Target, a serine/threonine-protein phosphatase from Candidatus Aenigmatarchaeota archaeon: MRVLCFGKSVQGRDHLENEDGFLIDEKLRLFAVADGVSEPKGGKEASQKVLKYLKESFEGDLKKAFEEANKKFVKEKEKNFFEGYCTLSAVHIKEKFLEACNVGDSPIFLFRDKEIESLGFIDKMLGTSVLTQAMGEEFIRVHETKKELKAGDWVLIATDGITDVLSEKEILKIIENFEDVKKVCEKIIEEAEKKISFYNDDKTLIVIKVSE
Starting binder, a 71-residue minibinder: GKLLSKIIDIIVEILIDIVVALLYELERKKDENGGKMSEEDKEITDILMDILFALNTIKRARAKEKAKQQR

Predicted complex (target, then binder):
Amino acid sequence: MRVLCFGKSVQGRDHLENEDGFLIDEKLRLFAVADGVSEPKGGKEASQKVLKYLKESFEGDLKKAFEEANKKFVKEKEKNFFEGYCTLSAVHIKEKFLEACNVGDSPIFLFRDKEIESLGFIDKMLGTSVLTQAMGEEFIRVHETKKELKAGDWVLIATDGITDVLSEKEILKIIENFEDVKKVCEKIIEEAEKKISFYNDDKTLIVIKVSE
Amino acid sequence: GKLLSKIIDIIVEILIDIVVALLYELERKKDENGGKMSEEDKEITDILMDILFALNTIKRARAKEKAKQQR
Repeated sequence: MRVLCFGKSVQGRDHLENEDGFLIDEKLRLFAVADGVSEPKGGKEASQKVLKYLKESFEGDLKKAFEEANKKFVKEKEKNFFEGYCTLSAVHIKEKFLEACNVGDSPIFLFRDKEIESLGFIDKMLGTSVLTQAMGEEFIRVHETKKELKAGDWVLIATDGITDVLSEKEILKIIENFEDVKKVCEKIIEEAEKKISFYNDDKTLIVIKVSE
Repeated sequence: GKLLSKIIDIIVEILIDIVVALLYELERKKDENGGKMSEEDKEITDILMDILFALNTIKRARAKEKAKQQR
């Protein structure tokens, strides 16, 4: 199967710096986003370090790479008295098979046949913005979903700055109107930026299209 | 009050430290046993993980509320 991808990250207007990050490794077919937690502090460094450790730890098993990356990150946090945390959401594609893993509230979606499926589990206390777990905690539970891909599938990995202001149906309409991963990614971010919200957060998105 | 809030934060940190120490002990036991964990130890690990997540959630919720009050 062929995989086309495009990723983009824009700083939220209410942030001093962009605390989101993303990773695209086309050779490994490894794709990830990380959303740095603003409280207490150090979210930008957390997202950057966790993505680095994920890539370094990846040996073909995404769940184990999450666990190893977190161990490395926790060890560095202890050594350097670093307080940062972040979400991590990633997919790995081998042939027609997808492994999706997440810790935190950055969603992963599969769009197939005009339907939307959420892959993974959102680690957020219902009705709040409070994470129930994050990368950088001494012990984590990595959520894992495995899927068989079909030609025509779209996979999106987003931070909550997008999904807090755009509905899944709005995202689906954009996907249906474009066939290019770059145009879809840029349009979704553009539409998210047009929304008036109480809090204008960092927005990060990876768009993946699967073809024969 | 401010004193009660500080006491609560200290209690939460102590409980996190205790749970983390217990989880590390279970991990050390697993490592000494060739990577195998008994069913009882698996159940205890799951309970301790649930407690840790609740404590970390409380800690994060309190940090977020304090940041909101500083604005």

The structures and outcomes here come from prediction models, not measurements, and may not reflect real binding.

The site on the target is mostly loop. One stretch, E137 to R141, offers two acids (E137, E138), a large aromatic (F139), a nonpolar side chain (I140) and a base (R141). Beside it lie S129, V130, L131, T132 and Q133, with E39 at the edge. The binder covers this surface with two helices. On helix 1, V20 lies against E138, while L23 and Y24 lie against F139. Helix 2 does more: D46 and D50 pair with R141, M49, L52 and F53 cover nonpolar surface, R60 pairs with E137, and K64 pairs with E39. Between them, N56, T57 and A61 make smaller contacts. Each round below changes one or two binder residues and compares the result with the current lead, which at first is the starting binder.

The first round tests F53D, in the middle of helix 2. The mutation is predicted to be tolerated, with binding about unchanged, so the lead stays. F53 lies against Q133, I140 and R141. D53 gives up that nonpolar contact for a salt bridge with R141, but sits near E137, which is also negative, and D46 loses its own salt bridge with R141. Gains and losses probably offset each other.

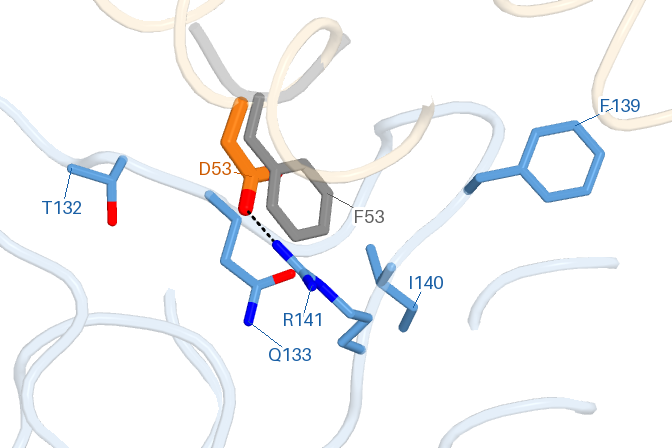
F53D on the binder, with the old side chain gray, the new one orange and target residues T132, Q133, F139, I140 and R141 blue. These views use one predicted model apiece and draw its polar contacts as dashes; the description keeps to bonds found in a majority of the models.

Next comes T57D, one turn further along helix 2. It is predicted to be severely damaging, and the lead stays. T57 rests against the target's T132. With D57 the model finds no reliable placement for the complex, so there are no new contacts to read. A likely reason is that a full negative charge suits this spot less well than threonine's small, partly nonpolar side chain.

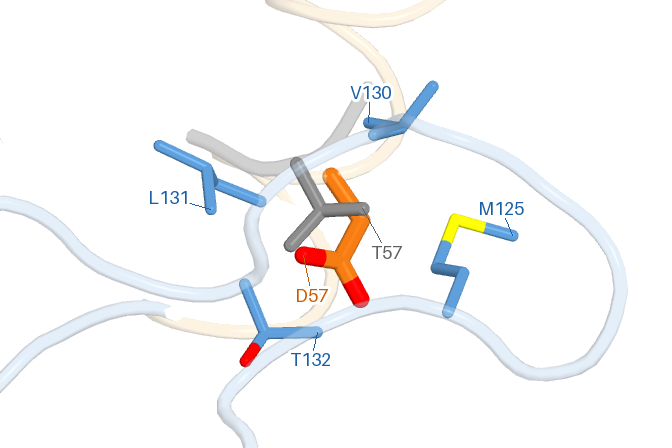
T57D on the binder, near target residues M125, V130, L131 and T132.

The following round tries L23F on helix 1. The variant ranks far lower by prediction and is set aside. L23 lies against the target's F139; for F23, no dependable pose emerges. Phenylalanine is just as nonpolar, so its greater bulk is the likelier problem.

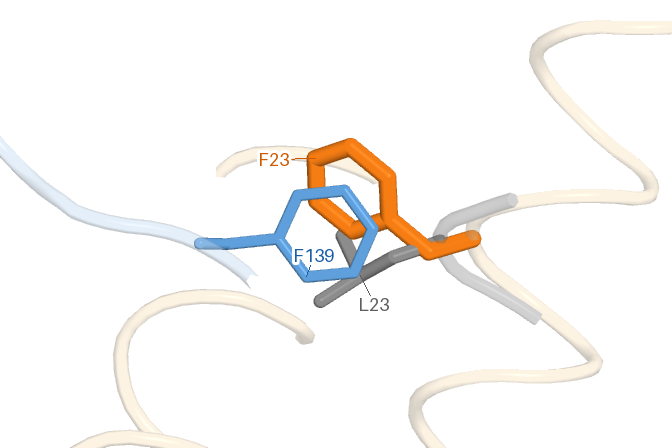
L23F on the binder, facing target residue F139.

Two mutations on helix 2 now arrive together: M49G + R60H. Predicted binding is reduced, and the current lead is kept. M49 covers F139, I140 and R141, and G49 keeps only slight contact with F139 and R141. H60 still reaches E137 through a hydrogen bond and touches Y85 and L131, but R60's salt bridge with E137 is gone. Losing side-chain surface at 49 may explain part of the drop, though the pair can't be separated.

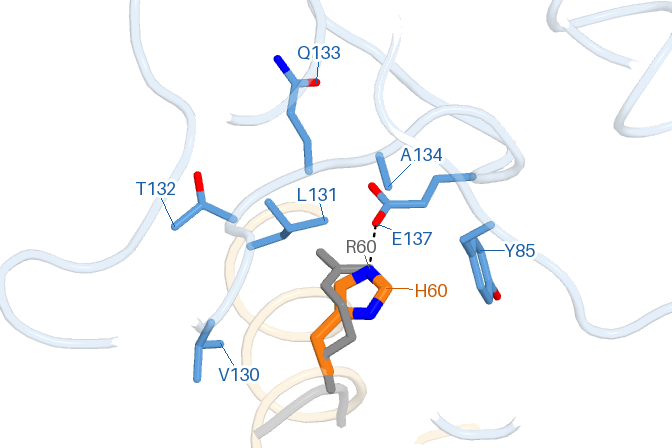
R60H on the binder, near target residues Y85, V130, L131, T132, Q133, A134 and E137.

Another helix 2 pair follows, D50E + A61Q. Together they are predicted to be very harmful, and neither is carried forward. In the lead, D50 forms a salt bridge with R141 and A61 fits against V130. The variant has no trustworthy pose. D50E keeps the negative charge, so the larger, polar glutamine facing V130 is perhaps the greater burden, but this round can't prove it.

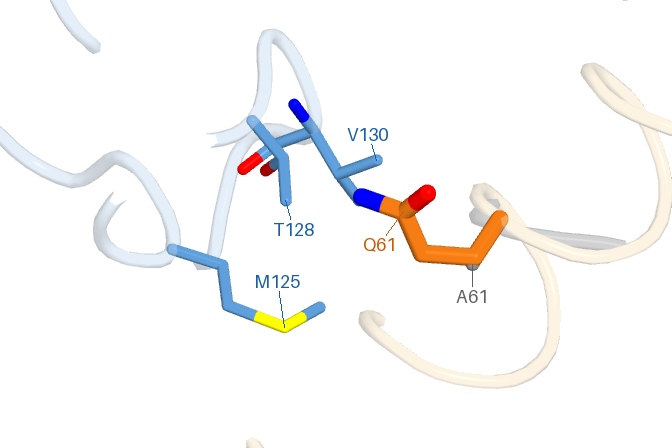
A61Q on the binder, laid onto the earlier design's pose, near target residues M125, T128 and V130.

R60E reverses the charge at a single helix 2 position. It is predicted to be badly damaging, so R60 stays. R60 forms a salt bridge with E137 and a hydrogen bond to the backbone of L131. No firm pose is predicted for E60, and repulsion between two negative side chains, E60 and E137, is the probable cause.

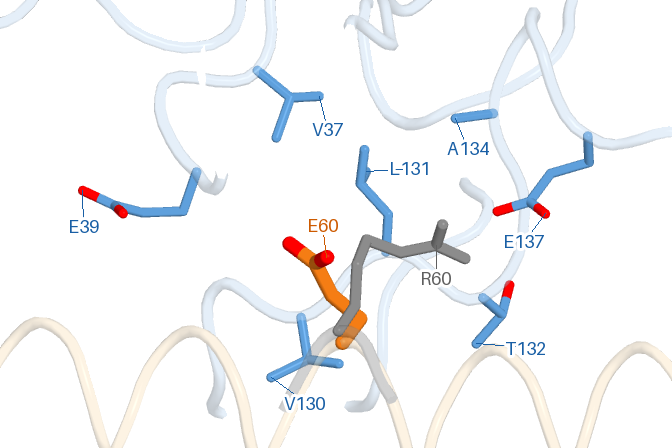
R60E on the binder, near target residues V37, E39, V130, L131, T132, A134 and E137.

N56H changes a polar residue on helix 2 for a larger one. It is predicted to be harmless, neither raising nor lowering the rank noticeably, and the lead is unchanged. N56 rests against E137. H56 does too, and adds a hydrogen bond to E138. That extra bond evidently buys little in the model, and the contacts don't say why.

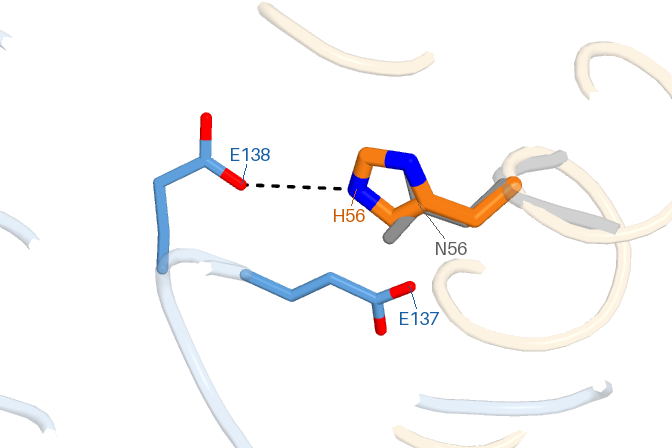
N56H on the binder, near target residues E137 and E138.

The next round joins the helices with L23I + M49I. The double mutant ranks lower by prediction and is dropped. I23 still meets F139, but I49 touches only R141, where M49 also covers F139 and I140. K64 loses its salt bridge with E39, even as Y24 gains a hydrogen bond to E138. The shorter side chain at 49 may cover less nonpolar surface, though I23 could share the blame.

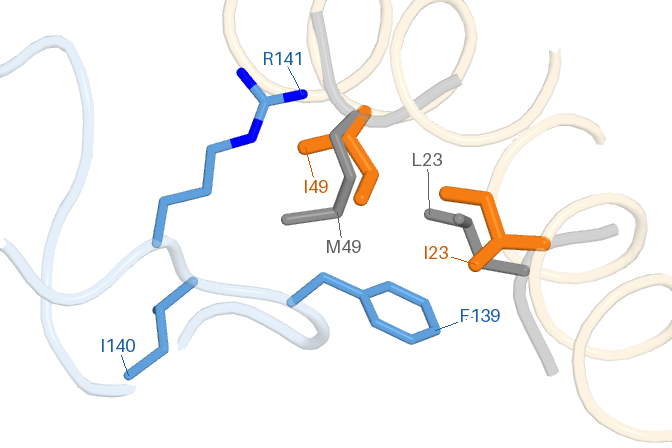
L23I and M49I on the binder, near target residues F139, I140 and R141.

M49F + A67Y puts two aromatic rings on helix 2. Predicted binding is greatly reduced, and the lead holds. F49 keeps F139 and R141 but loses I140. A67 touches E39, whereas Y67 finds no lasting partner, and R60 loses its hydrogen bond to the backbone of L131. The added bulk may disturb the fit, but which ring matters more is unknown.

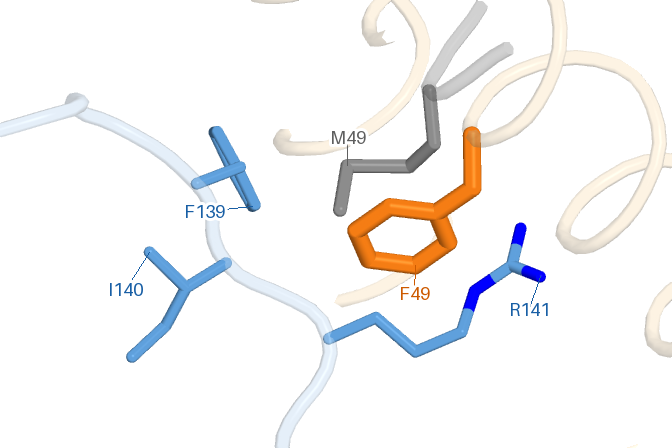
M49F on the binder, near target residues F139, I140 and R141.

R71M alters the binder's final residue, in a loop. It is predicted to make no real difference, and R71 remains. Neither side chain has a stable contact with the target, which fits the flat result.

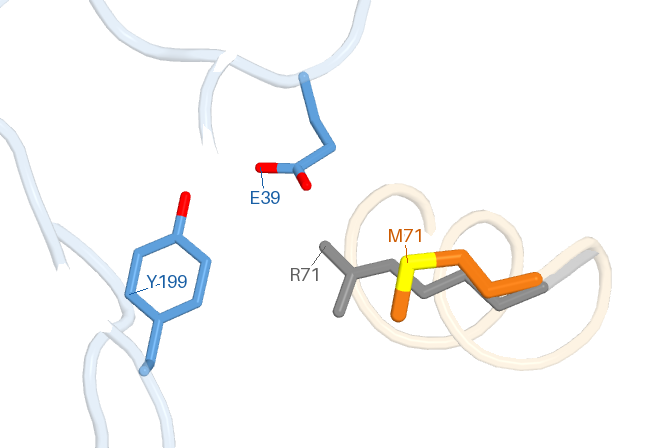
R71M on the binder, with target residues E39 and Y199 nearby.

Y24R replaces an aromatic residue on helix 1 with a positive one. It is predicted to be advantageous, and becomes the current lead. Y24 lies against F139. R24 keeps that contact and adds a salt bridge with E138. Elsewhere, V20 and N56 lose contacts and K64 loses its salt bridge with E39, so the likely benefit is the new charge pairing.

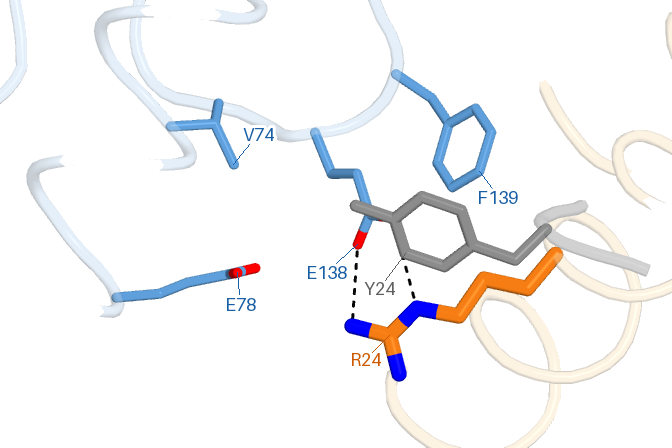
Y24R on the binder, near target residues V74, E78, E138 and F139.

Tested on this R24 lead, K42E flips a charge near the start of helix 2. The predicted rank is much the same, and K42 stays. Neither residue has a steady contact with the target, so there is little for the swap to affect.

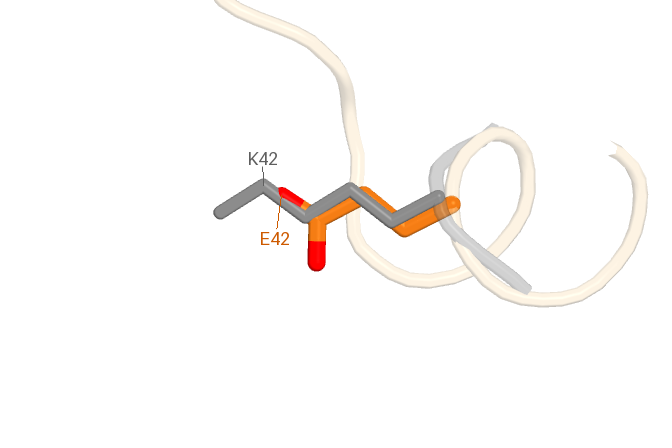
K42E on the binder, with no target residue close enough to be drawn.

V20K, on helix 1, exchanges a short nonpolar side chain for a long positive one. It is predicted to be helpful and joins R24 in the lead. In that lead V20 only grazes E138 and F139, while K20 lies firmly against F139. N56 also gains a hydrogen bond to E137. The longer side chain probably covers F139 better.

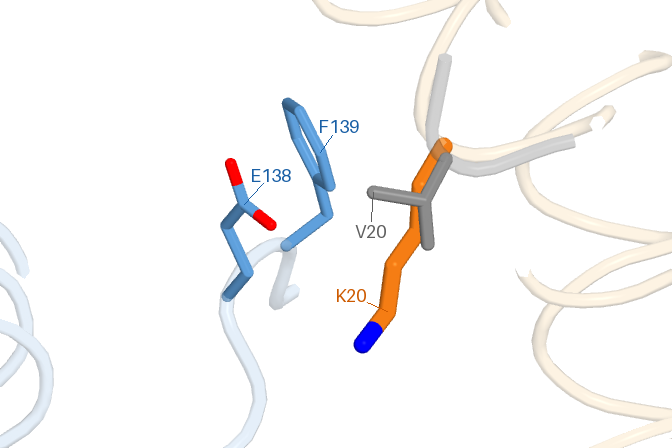
V20K on the binder, near target residues E138 and F139.

The next pair sits on helix 2: F53I + N56Q. Predicted binding is improved, and both mutations are carried forward. I53 keeps Q133 and R141, trading I140 for T132. Q56 stays against E137 but gives up N56's hydrogen bond to it. A smaller nonpolar side chain at 53 may fit better, yet the gain belongs to the pair, not to either one.

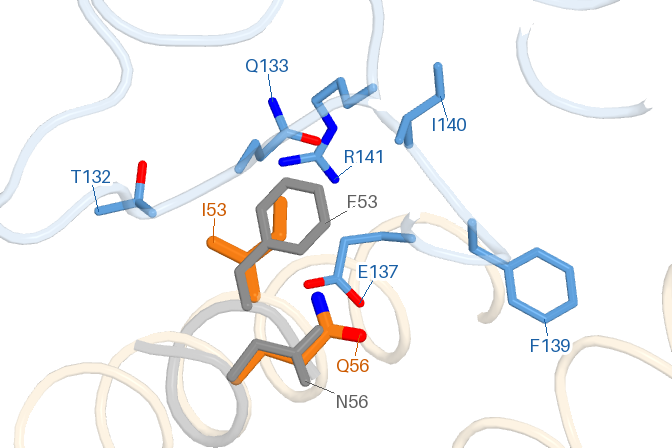
F53I and N56Q on the binder, near target residues T132, Q133, E137, F139, I140 and R141.

M49E now tests position 49 alone. It is predicted to be strongly harmful, and M49 stays. E49 gains a salt bridge with R141 and still touches F139, but contact with I140 is lost. L23 and K20 also leave F139, and R24 loses its salt bridge with E138. A charged side chain probably suits this largely nonpolar patch poorly, even with R141 in reach.

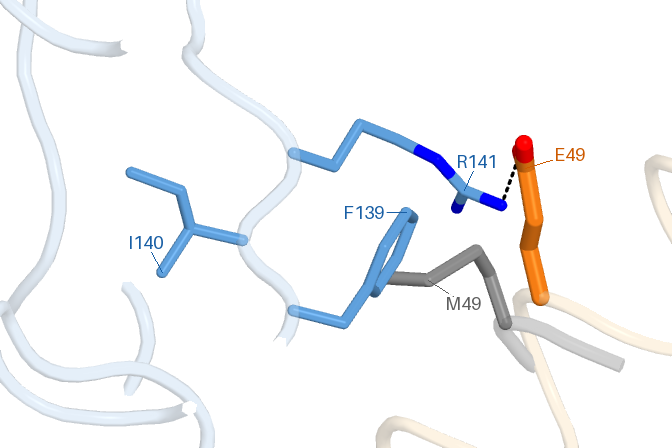
M49E on the binder, near target residues F139, I140 and R141.

L23F returns, this time on the improved lead. It is again predicted to be damaging, by a plain margin, and L23 is kept. F23 does lie against F139 here, and Q56 gains a hydrogen bond to E137. As the contacts look sound, they don't explain the drop; excess bulk remains a possibility.

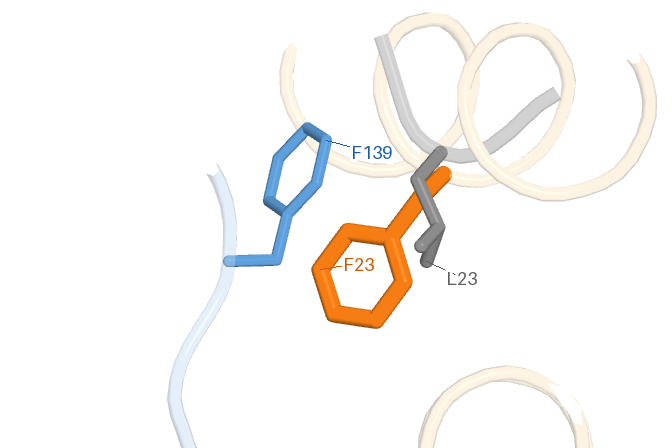
L23F on the binder's later background, facing target residue F139.

L23G + R24Q changes two neighbors on helix 1. The pair ranks far lower by prediction, and the lead stands. Neither G23 nor Q24 holds a steady contact, so L23's and R24's grip on F139 and R24's salt bridge with E138 all vanish. K20 picks up a salt bridge with E138, which evidently doesn't compensate. Losing both nonpolar surface and positive charge is a reasonable explanation, with the shares unknown.

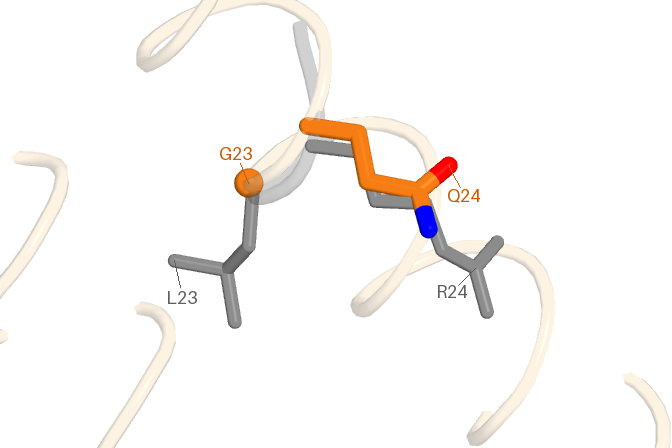
L23G and R24Q, with the old binder laid onto the new pose and no target residue close enough to be drawn.

The overall best design carries V20K, Y24R, F53I and N56Q, and is predicted to rank far above the starting binder: GKLLSKIIDIIVEILIDIVKALLRELERKKDENGGKMSEEDKEITDILMDILIALQTIKRARAKEKAKQQR

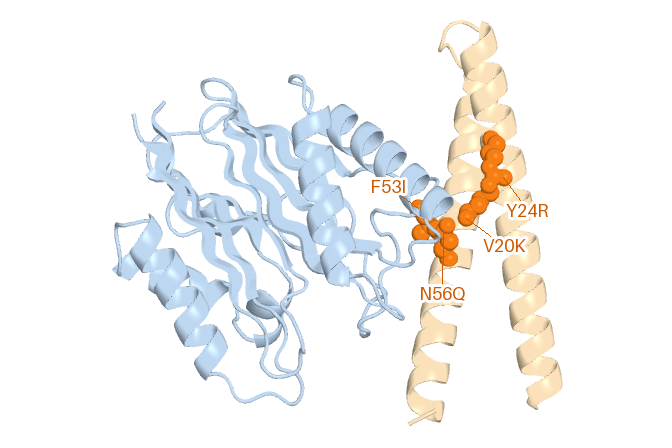
The whole final complex, with the target pale blue, the binder pale orange and the side chains that differ from the start shown as orange spheres.

For this target, the predictions favor a binder that covers F139 with nonpolar surface and matches the charges around it. On helix 1, position 23 favors leucine: phenylalanine falls short on both backgrounds, and isoleucine and glycine fall short in company. Position 24 favors arginine, which can both touch F139 and pair with E138, and position 20 favors lysine over valine.

On helix 2, methionine is the safest choice at 49. Glutamate fails there alone, while glycine, isoleucine and phenylalanine fail only alongside other mutations. Position 60 wants a positive charge facing E137, and glutamate is the change to avoid. T57 is best kept from becoming aspartate. D50 and A61 are worth preserving, though the evidence against changing them comes from one joint round. Position 53 is more forgiving: aspartate is tolerated, and isoleucine does well together with Q56. Histidine at 56 is neutral. D46, L52 and K64 also make contacts in the final model but were never varied, so their importance is inferred. Positions 42 and 71, which don't touch the target, offer little to gain in the changes tried.